The binder covered a largely helical surface of an ECF-subfamily RNA polymerase sigma-70 factor from Oceanospirillaceae. That surface combined an arginine-rich stretch near the N terminus with nonpolar patches farther along the chain. The binder itself was a four-helix miniprotein of 88 residues.

Target sequence: MDYSIQALASNRLHAEYFSESDLELITRVRSGNSAAFEPIMRRYNQRLFRLSRSLCKNDSDAMDILQDSYVVAYEKLAQFSGPDGFVGWLSRIVRNEALMRIRRNKLVDICSIQDHEPLSLNKEGPSEILAQGQLTTIIEQAIDQLPDGYASVFVMRGVQQLTTQETAISLDLEIDVVKKRYSRAKKKLRQQLELHIQAAGLDVFEFAGEHCDAVVSNVLARINQR

Starting binder: DIEELLIEAFFRNFPEFRENMEEYAARIAGNPELMALFMQLMREFESAVREVMRRAGGGDLSAEDYDELEELVDNFGEALRYLLDIFS

Co-folded model of the target and the binder:
Amino acid sequence: MDYSIQALASNRLHAEYFSESDLELITRVRSGNSAAFEPIMRRYNQRLFRLSRSLCKNDSDAMDILQDSYVVAYEKLAQFSGPDGFVGWLSRIVRNEALMRIRRNKLVDICSIQDHEPLSLNKEGPSEILAQGQLTTIIEQAIDQLPDGYASVFVMRGVQQLTTQETAISLDLEIDVVKKRYSRAKKKLRQQLELHIQAAGLDVFEFAGEHCDAVVSNVLARINQR
Amino acid sequence: DIEELLIEAFFRNFPEFRENMEEYAARIAGNPELMALFMQLMREFESAVREVMRRAGGGDLSAEDYDELEELVDNFGEALRYLLDIFS
């Protein structure tokens, strides 16, 4: 096998798919190019792994959930209708697969999304540490420090934008419990971030006192160009 | 043009930021702690992207480089989403 030719072809494929829309990749898959599903998975792997990991005890279970979810997504790809956002659609599949796995295991322990390991796939080797900032790590660590069951509620409500009712059904919790856990999770996370601001010596007063609408708007406009 | 690719990937992965840009900009500008954290996040993101480009040495980006850029965009967008949620 000629790995050099395959590596060059892979590099060119990754360059092409990085800028393609979800719809373009989906169209390729629907047209019979099943290889175009690989760029879809690479695009969403980290985000979807974090979702599945927030719902289970360890990395191995999270990987299994993610793999099962991609198989389901591939099989149901024709049902995706575009306007609702592909990442939201994938996230619902992951959530559903995670909850089915939880329910199978829950015939043993209904009340327990327990023993939440740190998100170890965010832990990288020395060269990969240079690719990720300190603030992202602090946020992930703060989420890991939440009491059992709070992290799941926070991720579903905040990251996956599930309603309180959807979250309650998904986690088999009462609506009032979901509301309380979400509110407390936000409060705890805010407190941790406030401590970080103080410890890191971030300049809060001078920057805010200038009212730098132009700076923030310019940054967001550069992100939104064209 | 790497900037344009990153912007396209960001809004593809996090369409709510395009849809709600004026609201989110106003919330960030109006909250000093959120602004400080956002600026830290931006600095770290820009530094990480610069490091990827430096290691590529001005040549074509490898498949692994594009995977790393996608990861950086996702980490930035998820962190920003968390910050906006936490300070809502």

All structures and binding effects described here were computed, not measured. Each candidate carried replacements in the running best, initially the starting binder, and was compared with it.

## Candidate 1: R81M

Binder R81, in helix 4, lay against target V159 and hydrogen-bonded to its backbone, close to the like charge of target R47. With methionine there, predicted binding was greatly reduced, and no reliable pose emerged. The backbone bond, which methionine's side chain cannot donate, may have outweighed any repulsion.

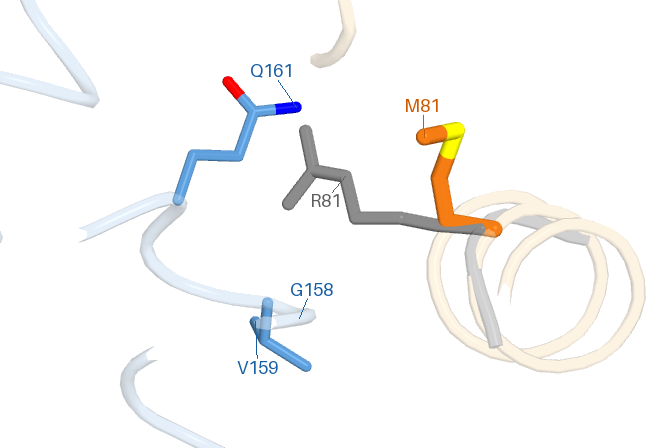
R81M overlaid on the earlier pose near target G158, V159 and Q161, with the old side chain gray, the new one orange and target residues blue. In every panel, a dashed line is a polar contact in that particular model; the text goes by what most predictions agree on, which may be fewer bonds.

## Candidate 2: F87E

Near the end of helix 4, binder F87 rested on target R190. The glutamate candidate was predicted to bind much more weakly and could not be placed with confidence. Although glutamate can pair with arginine, this position probably needed the ring's broad nonpolar face.

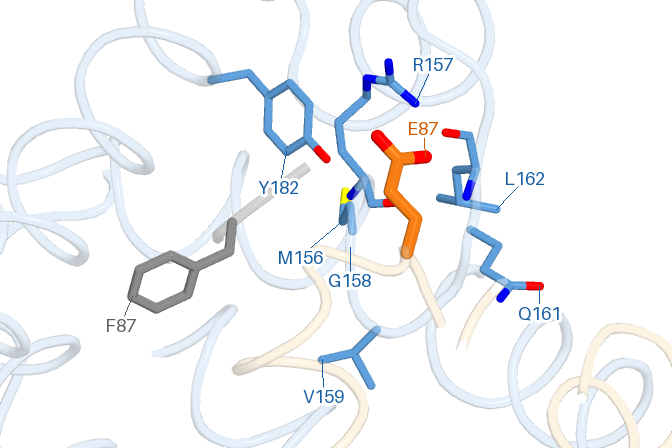
F87E overlaid on the earlier pose, near target R157, V159, L162 and Y182.

## Candidate 3: L6F/L83E

Binder L6, in helix 1, only grazed target F18, while L83, in helix 4, packed against target I139. Predicted binding was sharply reduced by the pair, leaving the pose uncertain. A charge beside I139 was a plausible cause, but this candidate could not separate the two replacements.

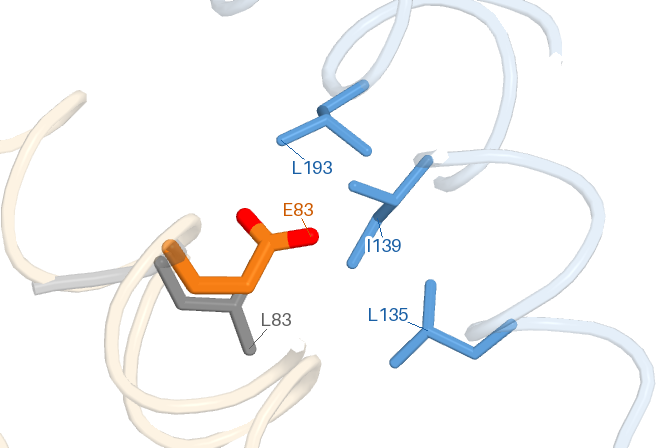
L83E overlaid on the earlier pose, with target L135, I139 and L193.

## Candidate 4: L83Q

Binder L83, the neighbor of target I139, was now replaced alone. Again the model predicted far weaker binding and found no dependable pose. Since even a neutral polar side chain fared badly, the patch around I139 likely required a nonpolar partner.

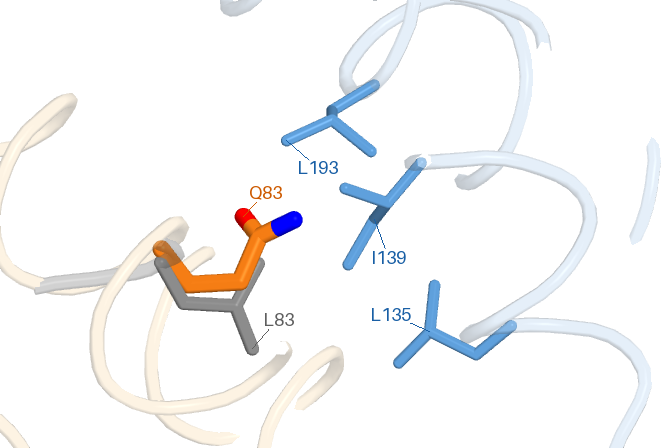
L83Q overlaid on the earlier pose, with target L135, I139 and L193.

## Candidate 5: E70N

Binder E70, in helix 4, touched target F18 and R43 and formed a salt bridge with the latter. With asparagine, the binder was predicted to bind more tightly and became the running best. N70 hydrogen-bonded to the backbone of R43, and binder D74 came against target R47. The shorter side chain may have let the helix settle closer.

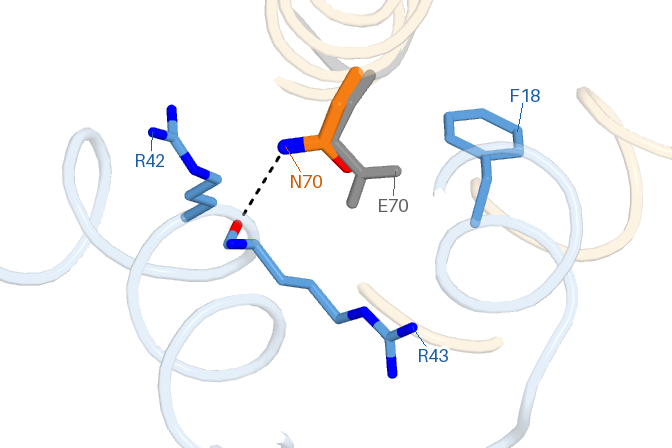
E70N beside target F18, R42 and R43.

## Candidate 6: N70Q/N75T

In helix 4, binder N70 bonded to the backbone of target R43, and N75 to target Q46 and R50. Predicted binding was reduced. Q70 lay against target F18 and T75 against target T136, without those hydrogen bonds. A longer amide and a short branched side chain may each have missed the old partners, though neither was tested alone.

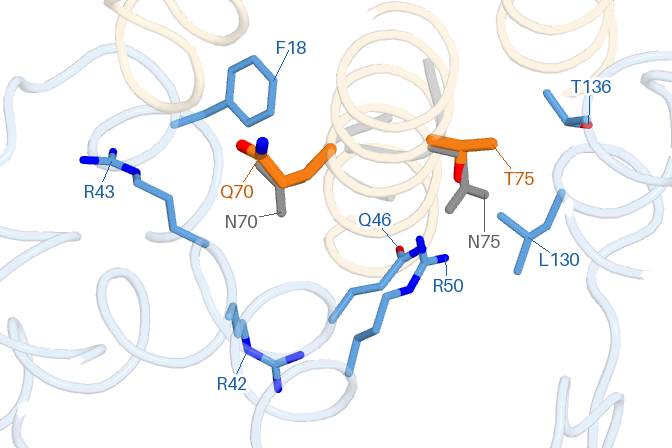
N70Q/N75T with target F18, R43, Q46, R50 and T136.

## Candidate 7: L69I/N75L

Binder L69, also in helix 4, packed against target F18, while N75 hydrogen-bonded to target Q46 and R50. This candidate was predicted to bind more weakly. I69 hardly reached F18, and L75 only brushed target R50 and A131. New contacts at target P126 and S127 apparently did not make up for the looser packing, the lost bonds, or both.

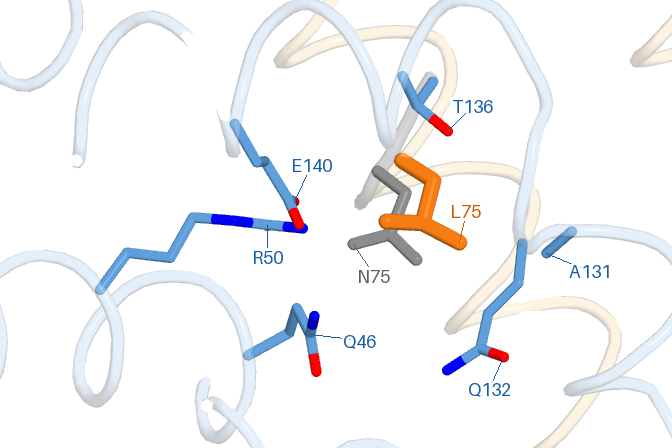
N75L with target Q46, R50, A131 and Q132.

## Candidate 8: D85S

Late in helix 4, binder D85 touched target G158 and Y182 and hydrogen-bonded to the tyrosine. Serine left predicted binding essentially unchanged and was not kept. S85 retained the bond and sat against target F154 and G158, suggesting that a small polar group sufficed without the charge.

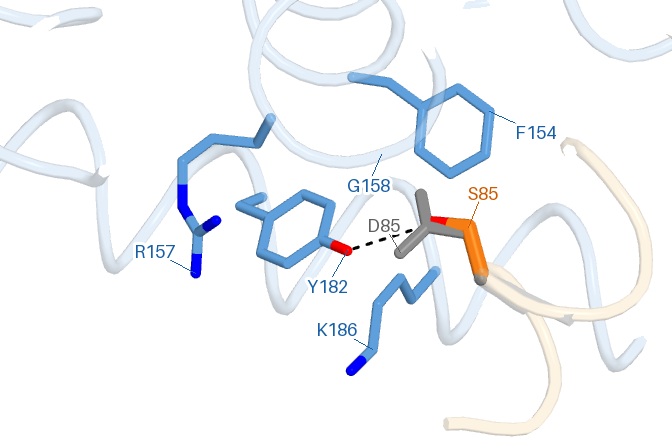
D85S with target F154, G158, Y182 and K186.

## Candidate 9: E16P

Binder E16, in helix 2, had no lasting contact with the target. Proline greatly reduced predicted binding. P16 made no steady contact either, but the pose shifted: binder L5 and A9 left target F18, while other contacts formed at target F207 and V216. Proline restricts the backbone and lacks an amide hydrogen, so it may have displaced the neighboring helix 1.

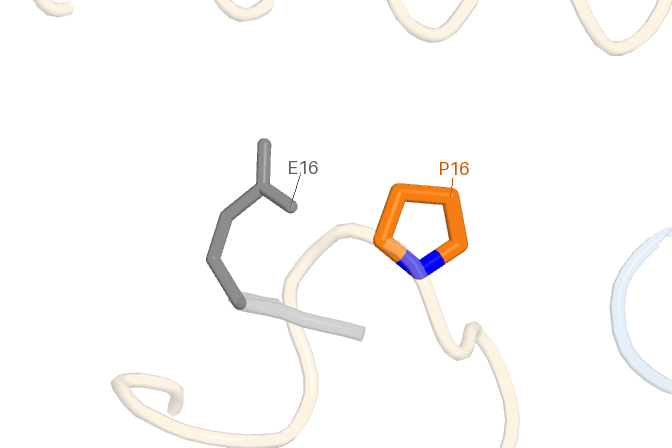
E16P, with the old binder overlaid on the new pose and no target residue near enough to draw.

## Candidate 10: R18D

In helix 2, binder R18 leaned on target R226. The aspartate version was predicted to bind more weakly. D18 had no steady partner, and binder E3 lost its salt bridge to target R222. Despite its complementary charge, aspartate was perhaps too short to reach the target's C-terminal end.

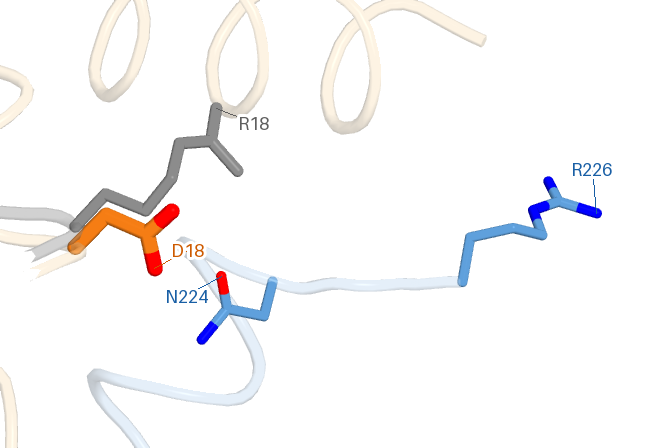
R18D with target N224 and R226.

## Candidate 11: E44H

Binder E44, in helix 3, touched target G133 and Q134 and hydrogen-bonded to the backbone of Q134 and L135. Predicted binding was reduced with histidine. H44 still bonded to Q134 and lay against it, but the backbone bonds were gone. A carboxylate probably suited the exposed amides at this helix start better than a ring did.

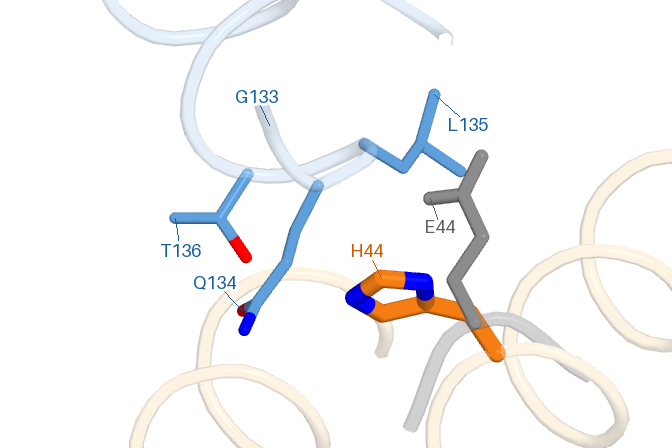
E44H with target G133, Q134, L135 and T136.

## Candidate 12: M35F

Binder M35, in helix 3, packed against target C212 and V216. Phenylalanine gave weaker predicted binding. F35 reached target F205, V215 and V216, but contacts elsewhere with target R47, L220 and R222 disappeared. The rigid ring may have improved its own packing at the expense of the wider fit.

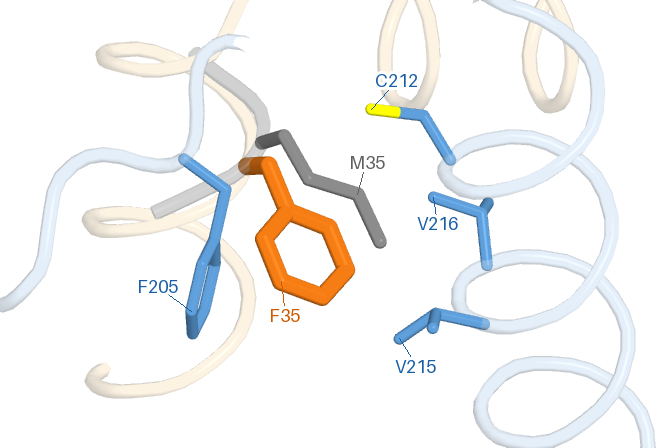
M35F with target F205, C212, V215 and V216.

## Candidate 13: D67Y/D74N

In helix 4, binder D67 formed a salt bridge with target R42, and D74 rested against target R47. Predicted binding was improved, and both replacements entered the running best. Y67 packed against and hydrogen-bonded to target H14 and R42, while N74 kept the R47 contact and bonded to the backbone of target R43. The ring's larger surface and the amide's ability to donate a hydrogen bond could each have helped, but their shares were not separated.

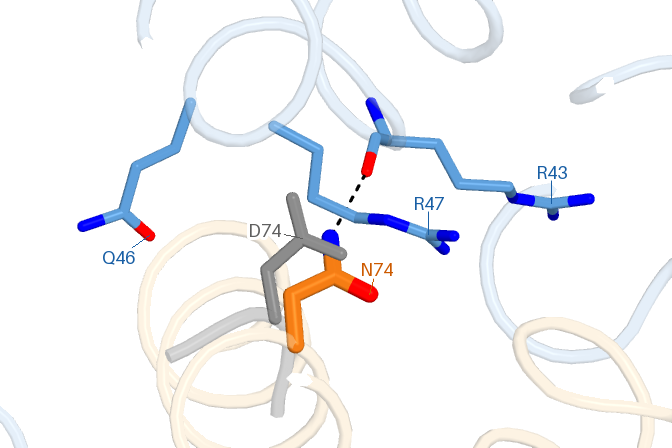
D74N with target R43, Q46 and R47.

## Candidate 14: E78M

Binder E78, in helix 4, lay against target R47 and formed a salt bridge with it. The methionine candidate was predicted to bind more tightly and took over as the running best. M78 spanned target R47, R50 and V159, and binder Y67 gained a bond to target E38, although N70 lost its backbone bond. Packing along the arginines' hydrocarbon stems and the valine seemed worth more than the ion pair.

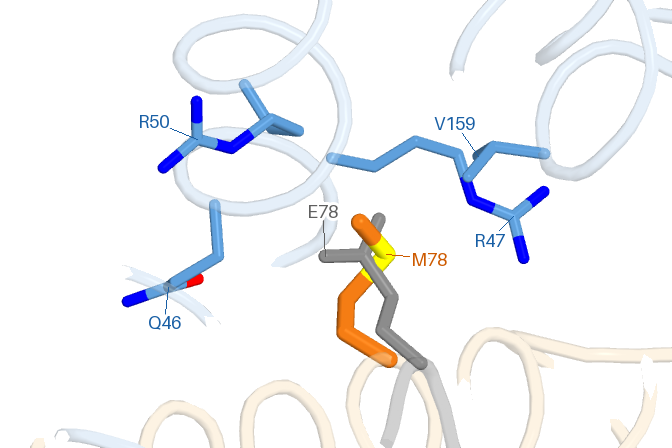
E78M with target Q46, R47, R50 and V159.

## Candidate 15: Q40E

Binder Q40, in helix 3, touched target L135, H196 and L202 and hydrogen-bonded to H196. Predicted binding stayed about the same with glutamate, which was not carried forward. E40 made the same contacts, so shape and hydrogen bonding likely mattered more than charge.

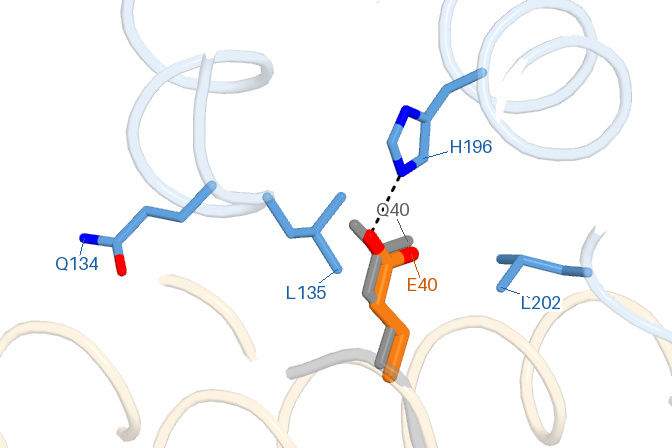
Q40E with target L135, H196 and L202.

## Candidate 16: Y66R

Binder Y66, in helix 4, covered target H14, A15 and F18. With arginine, the binder was predicted to bind more weakly. R66 merely skimmed A15, and neighboring Y67 lost its hold on target H14 and E38. The flat ring had probably both filled this patch and helped position its neighbor.

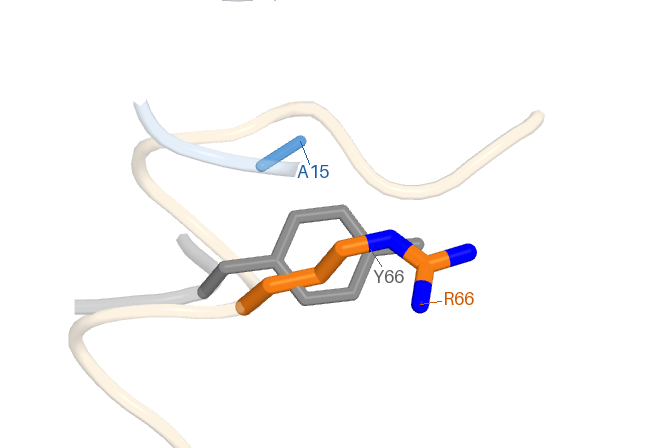
Y66R near target A15, with the old binder overlaid on the new pose.

## Candidate 17: A36V

In helix 3, binder A36 lightly touched target L202, D203 and V204. Valine made no real difference to predicted binding and was not retained. V36 packed against L202 and V204, but binder Q40 left L202 and P32 left target E206, so gains and losses may have canceled.

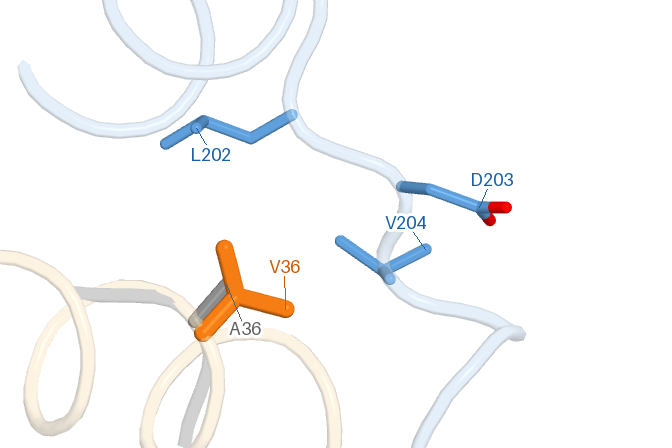
A36V with target L202, D203 and V204.

## The resulting design and the target's preferences

Candidate 14, carrying D67Y/E70N/D74N/E78M, was the best overall. It was predicted to bind much more tightly than the starting binder, with a confidently modelled interface.

Final binder: DIEELLIEAFFRNFPEFRENMEEYAARIAGNPELMALFMQLMREFESAVREVMRRAGGGDLSAEDYYELNELVNNFGMALRYLLDIFS

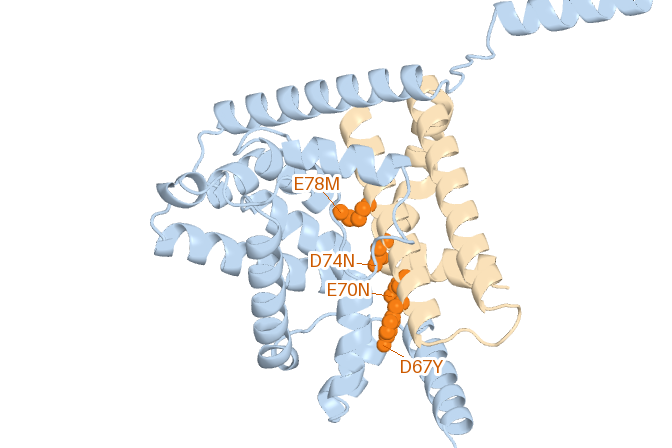
The final complex, with the target pale blue, the binder pale orange and side chains that differ from the start as orange spheres.

The predictions favored binder helix 4 as the main contact surface. Its C-terminal part needed arginine at 81 by target V159, a nonpolar residue at 83 against target I139, and phenylalanine at 87 against target R190. Y82 and I86, never varied, packed around target F154. At the other end, they favored tyrosine at 66 over target H14, A15 and F18.

Along the target's arginine-rich stretch, neutral side chains were preferred to the original acids: asparagine at 70, methionine at 78, and tyrosine at 67 together with asparagine at 74. In helix 3, glutamate at 44 suited the backbone near target L135, while positions 36, 40 and, in helix 4, 85 tolerated modest changes.

The predictions argued most strongly against polar residues at 83, glutamate at 87, methionine at 81 and proline at 16. Aspartate at 18, phenylalanine at 35, histidine at 44, arginine at 66 and both pairs that removed N75 were also disfavored. A charge opposite to the target's was, by itself, a poor guide to predicted binding.